Scientist: How does a nanobody grip a surface where exposed hydrophobic side chains lie beside acidic and basic ones? That is the problem posed by this largely helical site on anti-sigma F factor, from the Terrabacteria group.

The target is: MHNEMKSSFLAKSENVIYARTIAVGFLLNLNLEMGVLNEIKTVISEAVTNAIVHGYGSDPSEWVHLNMKYDDEAIEMEVIDYGIGIEDVEKAKEPLYSTKVDEERAGLGFTIMEVFTDRLDVISSLGRGTTVKMKKKYYAK

The starting nanobody is: QVQLVESGGGLVQAGGSLRLSCAASGSNLYDNVTGWYRQAPGKQRELVAAIFGDRILAYADSVKGRFTLSRDNAKNTVYLQMNSLKPEDTAVYYCNVYDGRDYWGQGTQVTVSS

The two are predicted to dock like this:
């Protein structure tokens, strides 16, 4: 079983819900347990919000990209922005860290992505944007 | 429309205990990342504890061993049990839920006197 999709949408907060919706629709054939689906929705939301808020400063003229694929064993998710990037990726992955301390969530996002996935790769540098790659193993029912 | 109502704050002496509650309508707390944040005067808001489903995601280092996050799904409510309170715990405590947007309650004041 194999499928792949690519999507792009403006960096608007309403599109976080859109991103979750298309992700759920893309995964329908896998018959995932509701708990697993909620975890995936949550990590998609965190990665997309990070791209909009941290990456672009909520500039609605910028574009976020959400790409997904799956095979018989795993789901892979990728969120790409071309925003300001992250200077120290390893520090940003530390629990409760945030470079945007005035953000309401206080940087819980990478902790959530780390906890709910089997692999998290963050590829970023200042001025070059951020790519968040996540892999989640699953068991079809 | 999501509404969060915090309760349980108050004035307590150092070493004492309080239990905060956050009741929600318009959002199912079990299916979303839910947590407690606090903001002391002149400081930035900080995460205290967070939960998703039955899994505790985090406790701030300053509260580990003293605070316990729990939930009652039938009441769509999360609780923060705060024991061994210190003057440094004095803050407004906010409930948060995240479903693609952040929603906040109005906050409940906790004041710990020495």
């Amino acid at each position: 079983m194999h499928n792949e999709m690519k999507s792009s949408f403006l960096a608007k907060s309403e599109n976080v819900i859109y991103a979750r919706t298309i992700a759920v629709g893309f995964l329908l054939n896998l018959n995932l347990e509701m708990g697993v689906l909620n975890e995936i929705k949550t990590v998609i939301s965190e990665a997309v919000t990070n791209a909009i808020v941290h990456g672009y400063g909520s500039d609605p003229s910028e574009w976020v990209h959400l790409n997904m694929k799956y095979d018989d064993e795993a789901i892979e998710m990728e969120v790409i922005d071309y925003g300001i990037g992250i200077e120290d990726v390893e520090k940003a992955k530390e629990p409760l860290y945030s470079t945007k301390v005035d953000e309401e969530r206080a940087g819980l996002g990478f902790t959530i992505m780390e906890v709910f996935t089997d692999r998290l790769d963050v590829i970023s540098s200042l001025g070059r944007g951020t790519t968040v790659k996540m892999k989640k193993k699953y068991y079809a029912k | 429309q999501v509404q969060l109502v915090e309760s349980g704050g108050g004035l307590v002496q150092a070493g004492g205990s309080l239990r905060l509650s956050c009741a929600a309508s318009g959002s199912n707390l079990y299916d979303n990342v839910t947590g407690w944040y606090r903001q002391a005067p002149g400081k930035q808001r900080e995460l205290v504890a967070a939960i998703f489903g039955d899994r505790i995601l985090a406790y701030a280092d300053s509260v580990k061993g003293r605070f316990t996050l729990s939930r009652d799904n039938a009441k769509n409510t999360v609780y923060l049990q705060m024991n061994s309170l210190k003057p440094e715990d004095t803050a407004v405590y906010y409930c948060n839920v995240y479903d693609g947007r952040d929603y906040w309650g109005q906050g409940t004041q906790v004041t710990v006197s020495s």

Colleague: It has to cover the greasy parts without burying charges that lack a partner. All structures and binding outcomes here are computed predictions, not measurements. Numbering runs sequentially along each chain, with no antibody scheme.

Scientist: Take A50->P/G100->P. The binder's A50, in CDR2, rests on target L108, while G100 in CDR3 grazes target V16, R20, S45 and T49. True or false: this mutant and the starting design bind about equally?

Colleague: False; it is predicted to bind worse. No reliable pose emerges to explain why. Proline restricts the backbone and removes an amide hydrogen, which could disturb either position.

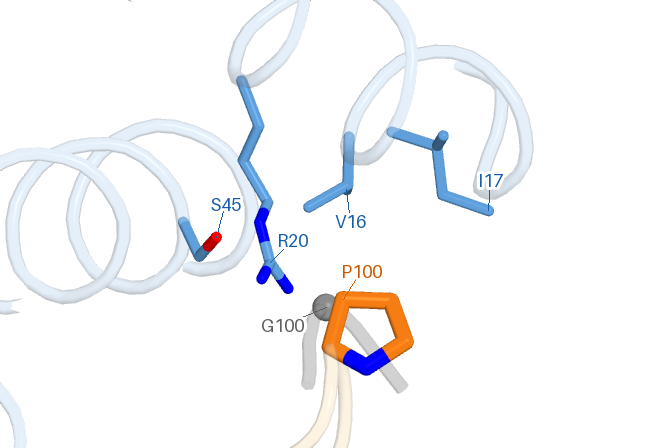
The binder's G100->P edit near target V16, I17, R20 and S45, with the old residue gray, the new one orange and target residues blue. Dashes in these pictures mark polar contacts in a single prediction; the text follows the consensus of the predictions, so the two can differ.

Scientist: In CDR1, V33 contacts target I112. In CDR3, Y98 lies against target S45, E46 and R105, hydrogen bonding to T49 and the S45 backbone. Does binding rise after V33->W/Y98->D?

Colleague: No, predicted binding falls steeply, and the new contacts are uncertain. Tryptophan may be too bulky, or aspartate may be repelled by target E46.

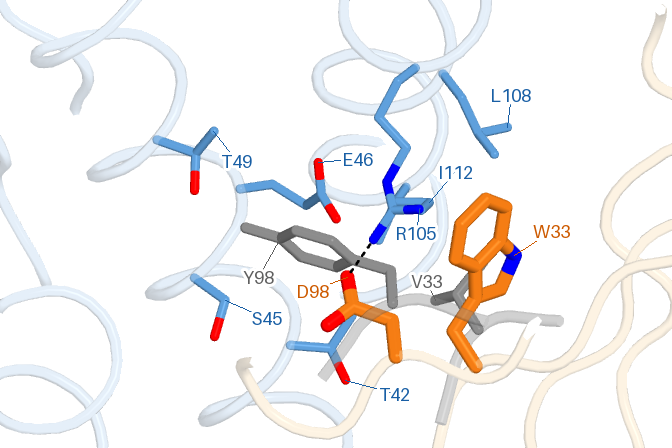
Y98->D/V33->W with target T42, S45, E46, T49, R105, L108 and I112.

Scientist: The binder's D31, in CDR1, hydrogen bonds to target N38. Would D31->H/Y98->L, which also replaces that tyrosine beside target E46, improve the starting design?

Colleague: Probably not; it looks worse in the prediction, with no dependable pose. Histidine may not reproduce the bond to N38, and leucine offers nothing polar to the target residues around it.

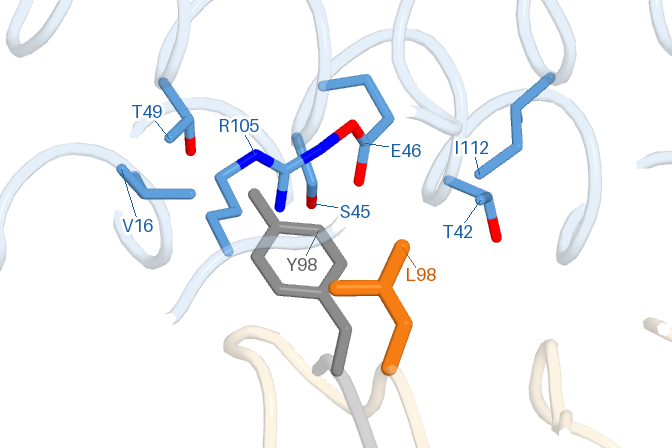
Y98->L with target S45, E46, T49 and R105.

Scientist: The binder's D102, in CDR3, forms a salt bridge with target R105 but sits near the like charge of target E104. Is it true that G100->E/D102->Y, which also replaces the lightly touching glycine, leaves binding unaffected?

Colleague: No, binding is expected to drop. The mutant's placement is unclear, but tyrosine cannot keep a salt bridge, and glutamate may not fit where glycine does.

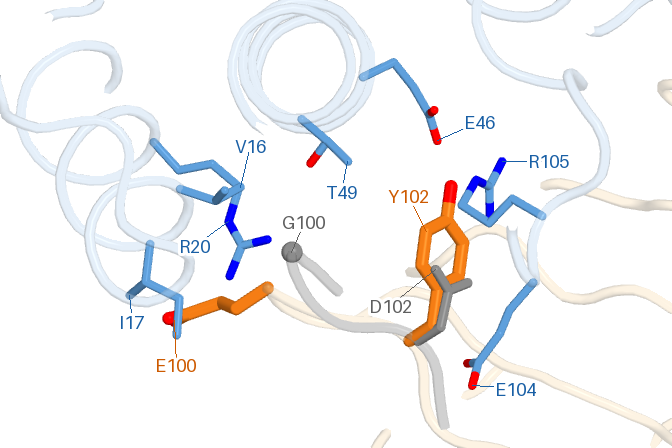
D102->Y/G100->E laid onto the earlier design's pose, with target V16, R20, E104 and R105.

Scientist: The binder's D99, in CDR3, makes a backbone hydrogen bond to target R20, and V33 meets target I112. How should V33->L/D99->I rank against the starting design?

Colleague: About level in predicted binding, so neither edit is kept. L33 leans on target L108 instead, I99 only brushes R20, and binder D102 is no longer close to target E104. Small gains and losses may cancel.

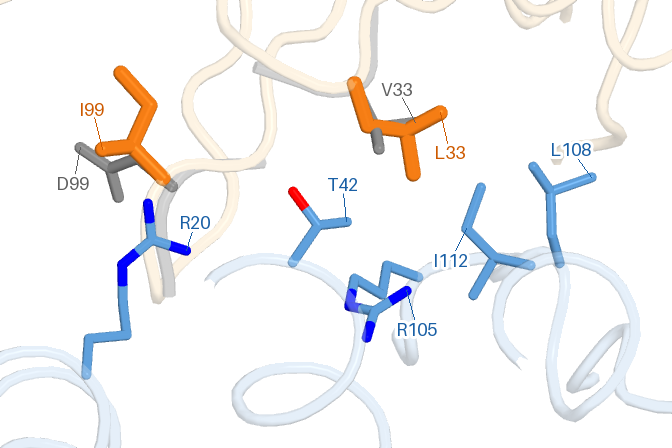
V33->L/D99->I with target R20, T42, R105, L108 and I112.

Scientist: D31->E/V33->L lengthens the binder side chains that meet target N38 and I112. Suppose I claim it binds about as well as the starting design.

Colleague: The prediction says otherwise: it binds worse. L33 reaches both L108 and I112 on the target, but E31 loses the hydrogen bond and hardly meets N38. Since L33 also appears in the level mutant, I suspect glutamate is too long, though that edit isn't isolated.

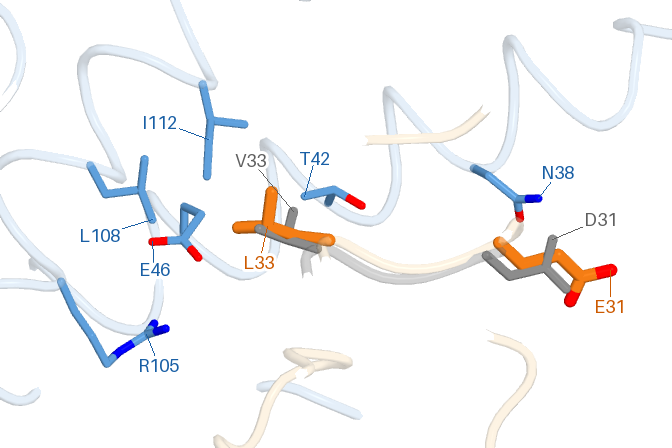
V33->L/D31->E with target N38, T42, L108 and I112.

Scientist: In CDR2, F52 sits against target N38, E39 and F116, while D99 has its backbone bond to target R20. Tell me whether binding rises after F52->M/D99->E.

Colleague: Yes, predicted binding rises, and this becomes the best design so far. M52 keeps those contacts and adds target T42, while E99 only skims R20. Binder L57 gains target V115, and binder D102 is no longer near target E104. Flexible methionine may fit this partly polar surface better than a rigid ring, but either edit could contribute.

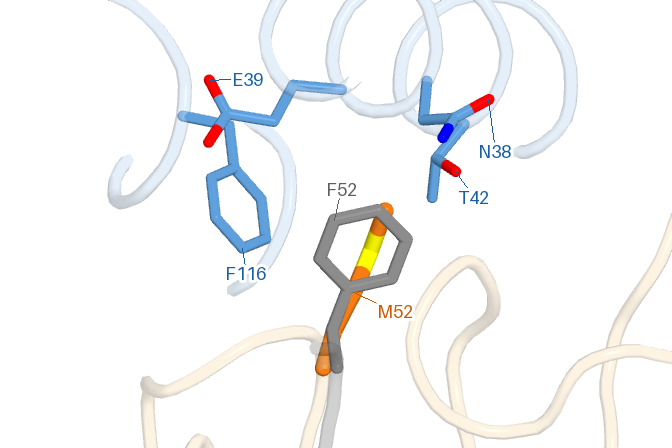
F52->M with target N38, E39, T42 and F116.

Scientist: We carry M52 and E99 forward, then. V33 still touches target I112, and Y98 still bonds to target S45 and T49. Would V33->T/Y98->P make the binder better?

Colleague: Probably not; modelled binding looks far worse, with no trustworthy pose. Threonine would put a hydroxyl against a hydrophobic side chain, and proline could distort CDR3.

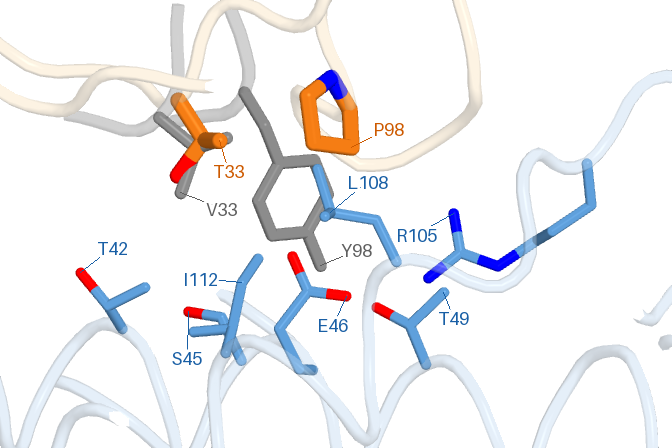
Y98->P/V33->T with target S45, E46, T49, L108 and I112.

Scientist: Y30 in CDR1 has no steady target contact, whereas M52 touches target N38, E39, T42 and F116. Is binding unaffected by Y30->I/M52->H?

Colleague: No, it is predicted to drop sharply, and the contacts can't be assigned. Histidine may be too rigid and polar to replace methionine, while Y30 might support the shape of its own loop.

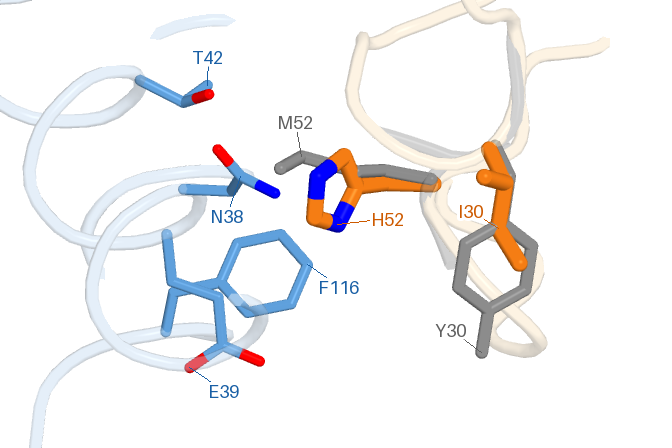
M52->H/Y30->I laid onto the earlier design's pose, with target N38, E39, T42 and F116.

Scientist: D31 bonds to target N38, and L57 in CDR2 covers target V115 and F116. Where does D31->S/L57->Q rank against the best design so far?

Colleague: Far below it in predicted binding. Without a settled pose I can only infer that serine is too short to reach N38, or that glutamine's amide suits the hydrophobic patch poorly.

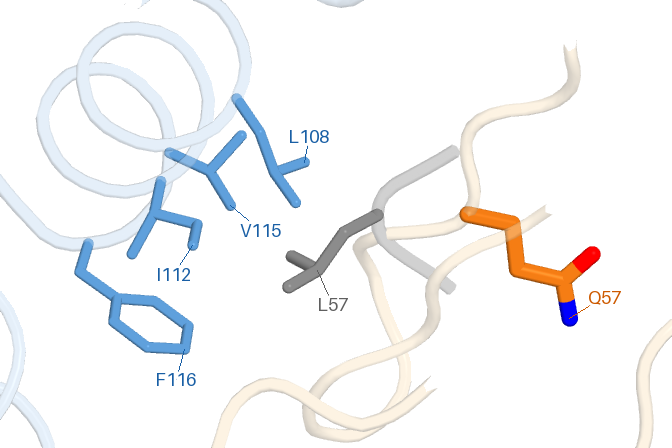
L57->Q with target L108, I112, V115 and F116.

Scientist: R55 in CDR2 just grazes target V115 and F116, and binder D102 pairs with target R105. True or false: R55->F/D102->I binds about as well as the best design so far?

Colleague: False; computed binding is far worse, and the pose is unresolved. Both mutants that replace binder D102 fare badly, suggesting that its salt bridge matters, although each carries another edit.

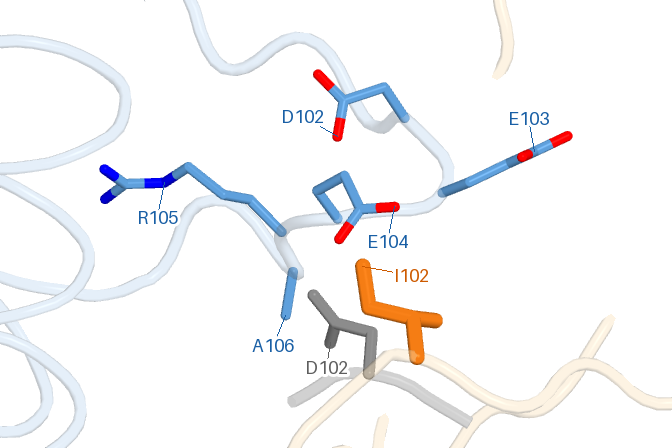
The binder's D102->I with the target's own D102, E103, E104, R105 and A106.

Scientist: M52->H/E99->S changes the methionine beside target T42 and F116 and the glutamate skimming target R20. Does binding go up?

Colleague: No, it falls a long way in the prediction, with no convincing pose. H52 is common to this mutant and an earlier steep loss, so a polar ring there is the likelier culprit, though serine may share the blame.

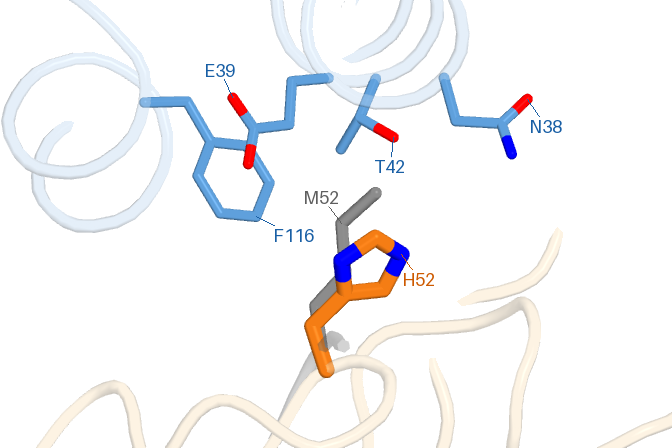
M52->H with target N38, E39, T42 and F116.

Scientist: M52->F/Y98->F restores the original ring beside target F116 and takes the hydroxyl off the tyrosine that bonds to target S45 and T49. Would that improve the binder?

Colleague: Probably not; predicted binding looks far worse. F98 lies against target S45, E46 and R105 without the hydrogen bonds. F52 loses target T42, and binder L57 loses target V115. Poorer packing and a wholly nonpolar ring among polar neighbours may both contribute.

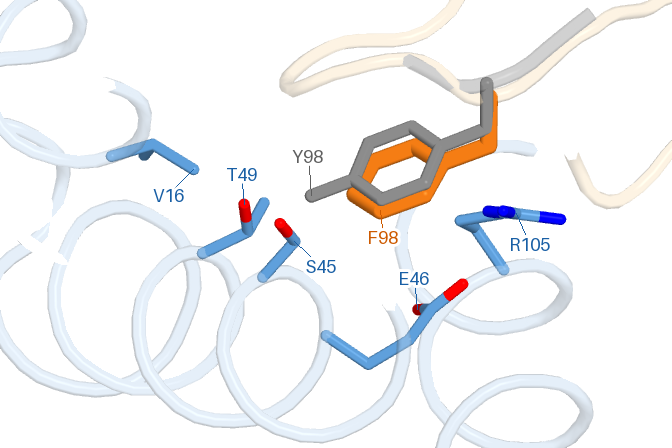
Y98->F with target V16, S45, E46, T49 and R105.

Scientist: L57 rests on target V115 and F116, and E99 lies at the edge of target R20. Is it true that L57->M/E99->R makes no difference to binding?

Colleague: No, a large drop is predicted, and no clear pose shows why. Arginine could be repelled by R20, or methionine could cover the patch less snugly than branched leucine.

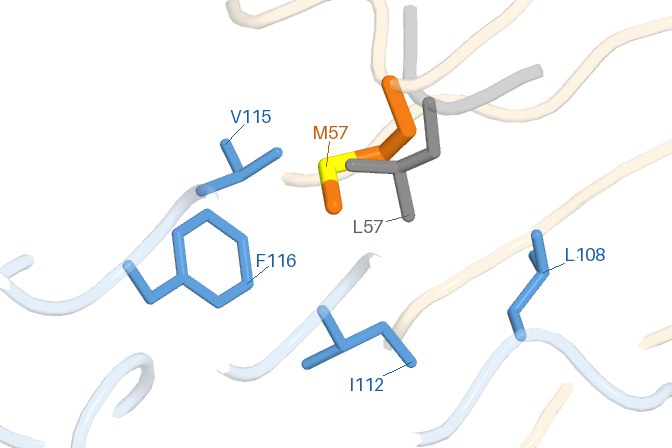
L57->M with target L108, I112, V115 and F116.

Scientist: R55->K/Y98->Q replaces the arginine grazing target V115 and F116, and the tyrosine bonded to target S45 and T49. How should it rank against the best design so far?

Colleague: Above it in predicted binding, so both edits are kept. K55 settles against V115, while Q98 loses the hydrogen bonds and only brushes target E46 and R105. Those contacts don't readily explain the gain. They do suggest that the tyrosine's bonds are dispensable, so the earlier losses can't simply be blamed on breaking them.

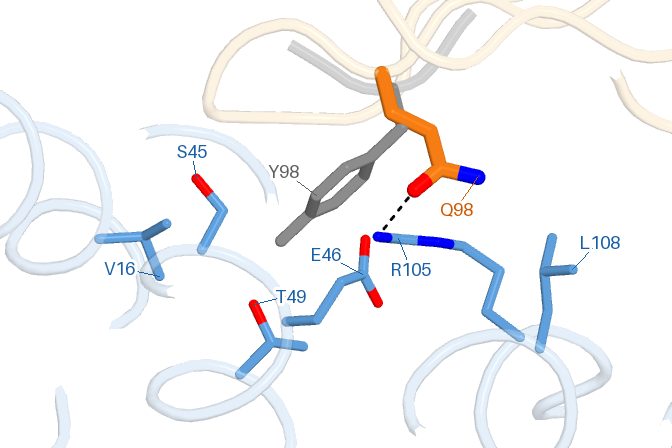
Y98->Q with target V16, S45, E46, T49, R105 and L108.

Scientist: From there, Q98->R/R101->L changes the glutamine brushing target E46 and R105, and a CDR3 arginine with no steady target contact. True or false: binding stays about equal?

Colleague: False; the mutant is predicted to bind better, and both edits stay. R98 forms a salt bridge with target E46 and lies along target R105 and L108, despite R105's like charge. L101 gains hydrophobic contact with target I17 and also meets S13. Charge pairing and added packing plausibly outweigh the repulsion, though their shares can't be separated.

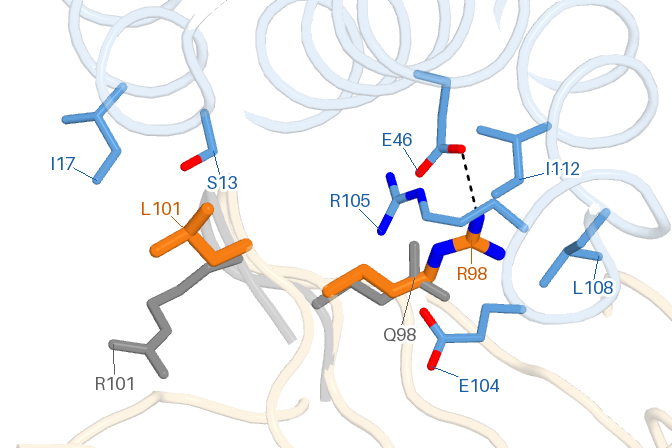
Q98->R/R101->L with target S13, I17, E46, R105 and L108.

Scientist: Which design comes out best overall?

Colleague: That one, which is predicted to bind far better than the start and has a confidently modelled interface. It carries F52->M/R55->K/Y98->R/D99->E/R101->L.

Its sequence is: QVQLVESGGGLVQAGGSLRLSCAASGSNLYDNVTGWYRQAPGKQRELVAAIMGDKILAYADSVKGRFTLSRDNAKNTVYLQMNSLKPEDTAVYYCNVREGLDYWGQGTQVTVSS

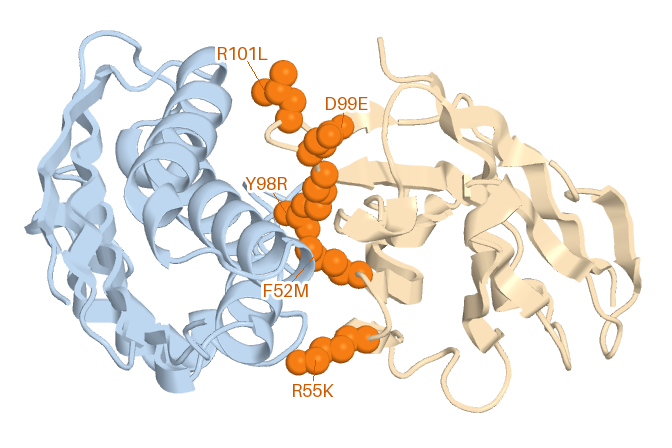
The whole final complex, with the target pale blue, the binder pale orange and side chains that differ from the start as orange spheres.

Scientist: So what does this target want from a binder?

Colleague: The predictions favor modestly sized hydrophobic side chains over its greasy surface: binder V33 on target I112, framework L47 and CDR2 A50 on target L108, and L57 on target V115 and F116. Flexible M52 spans target N38, E39, T42 and F116, and L101 extends the interface to target S13 and I17.

Around these, they favor matched polar partners: short D31 for target N38, basic R98 for target E46 and acidic D102 for target R105, with framework Q44 resting on target K100. Binder K55 and E99 make no steady contact in the final model, so their value is less clear.

Since the edits come in pairs, the cautions are inferences. On the binder, the predictions argue against proline in these loops, histidine at 52, replacing D31, L57 or D102, and an acidic or purely nonpolar side chain at 98.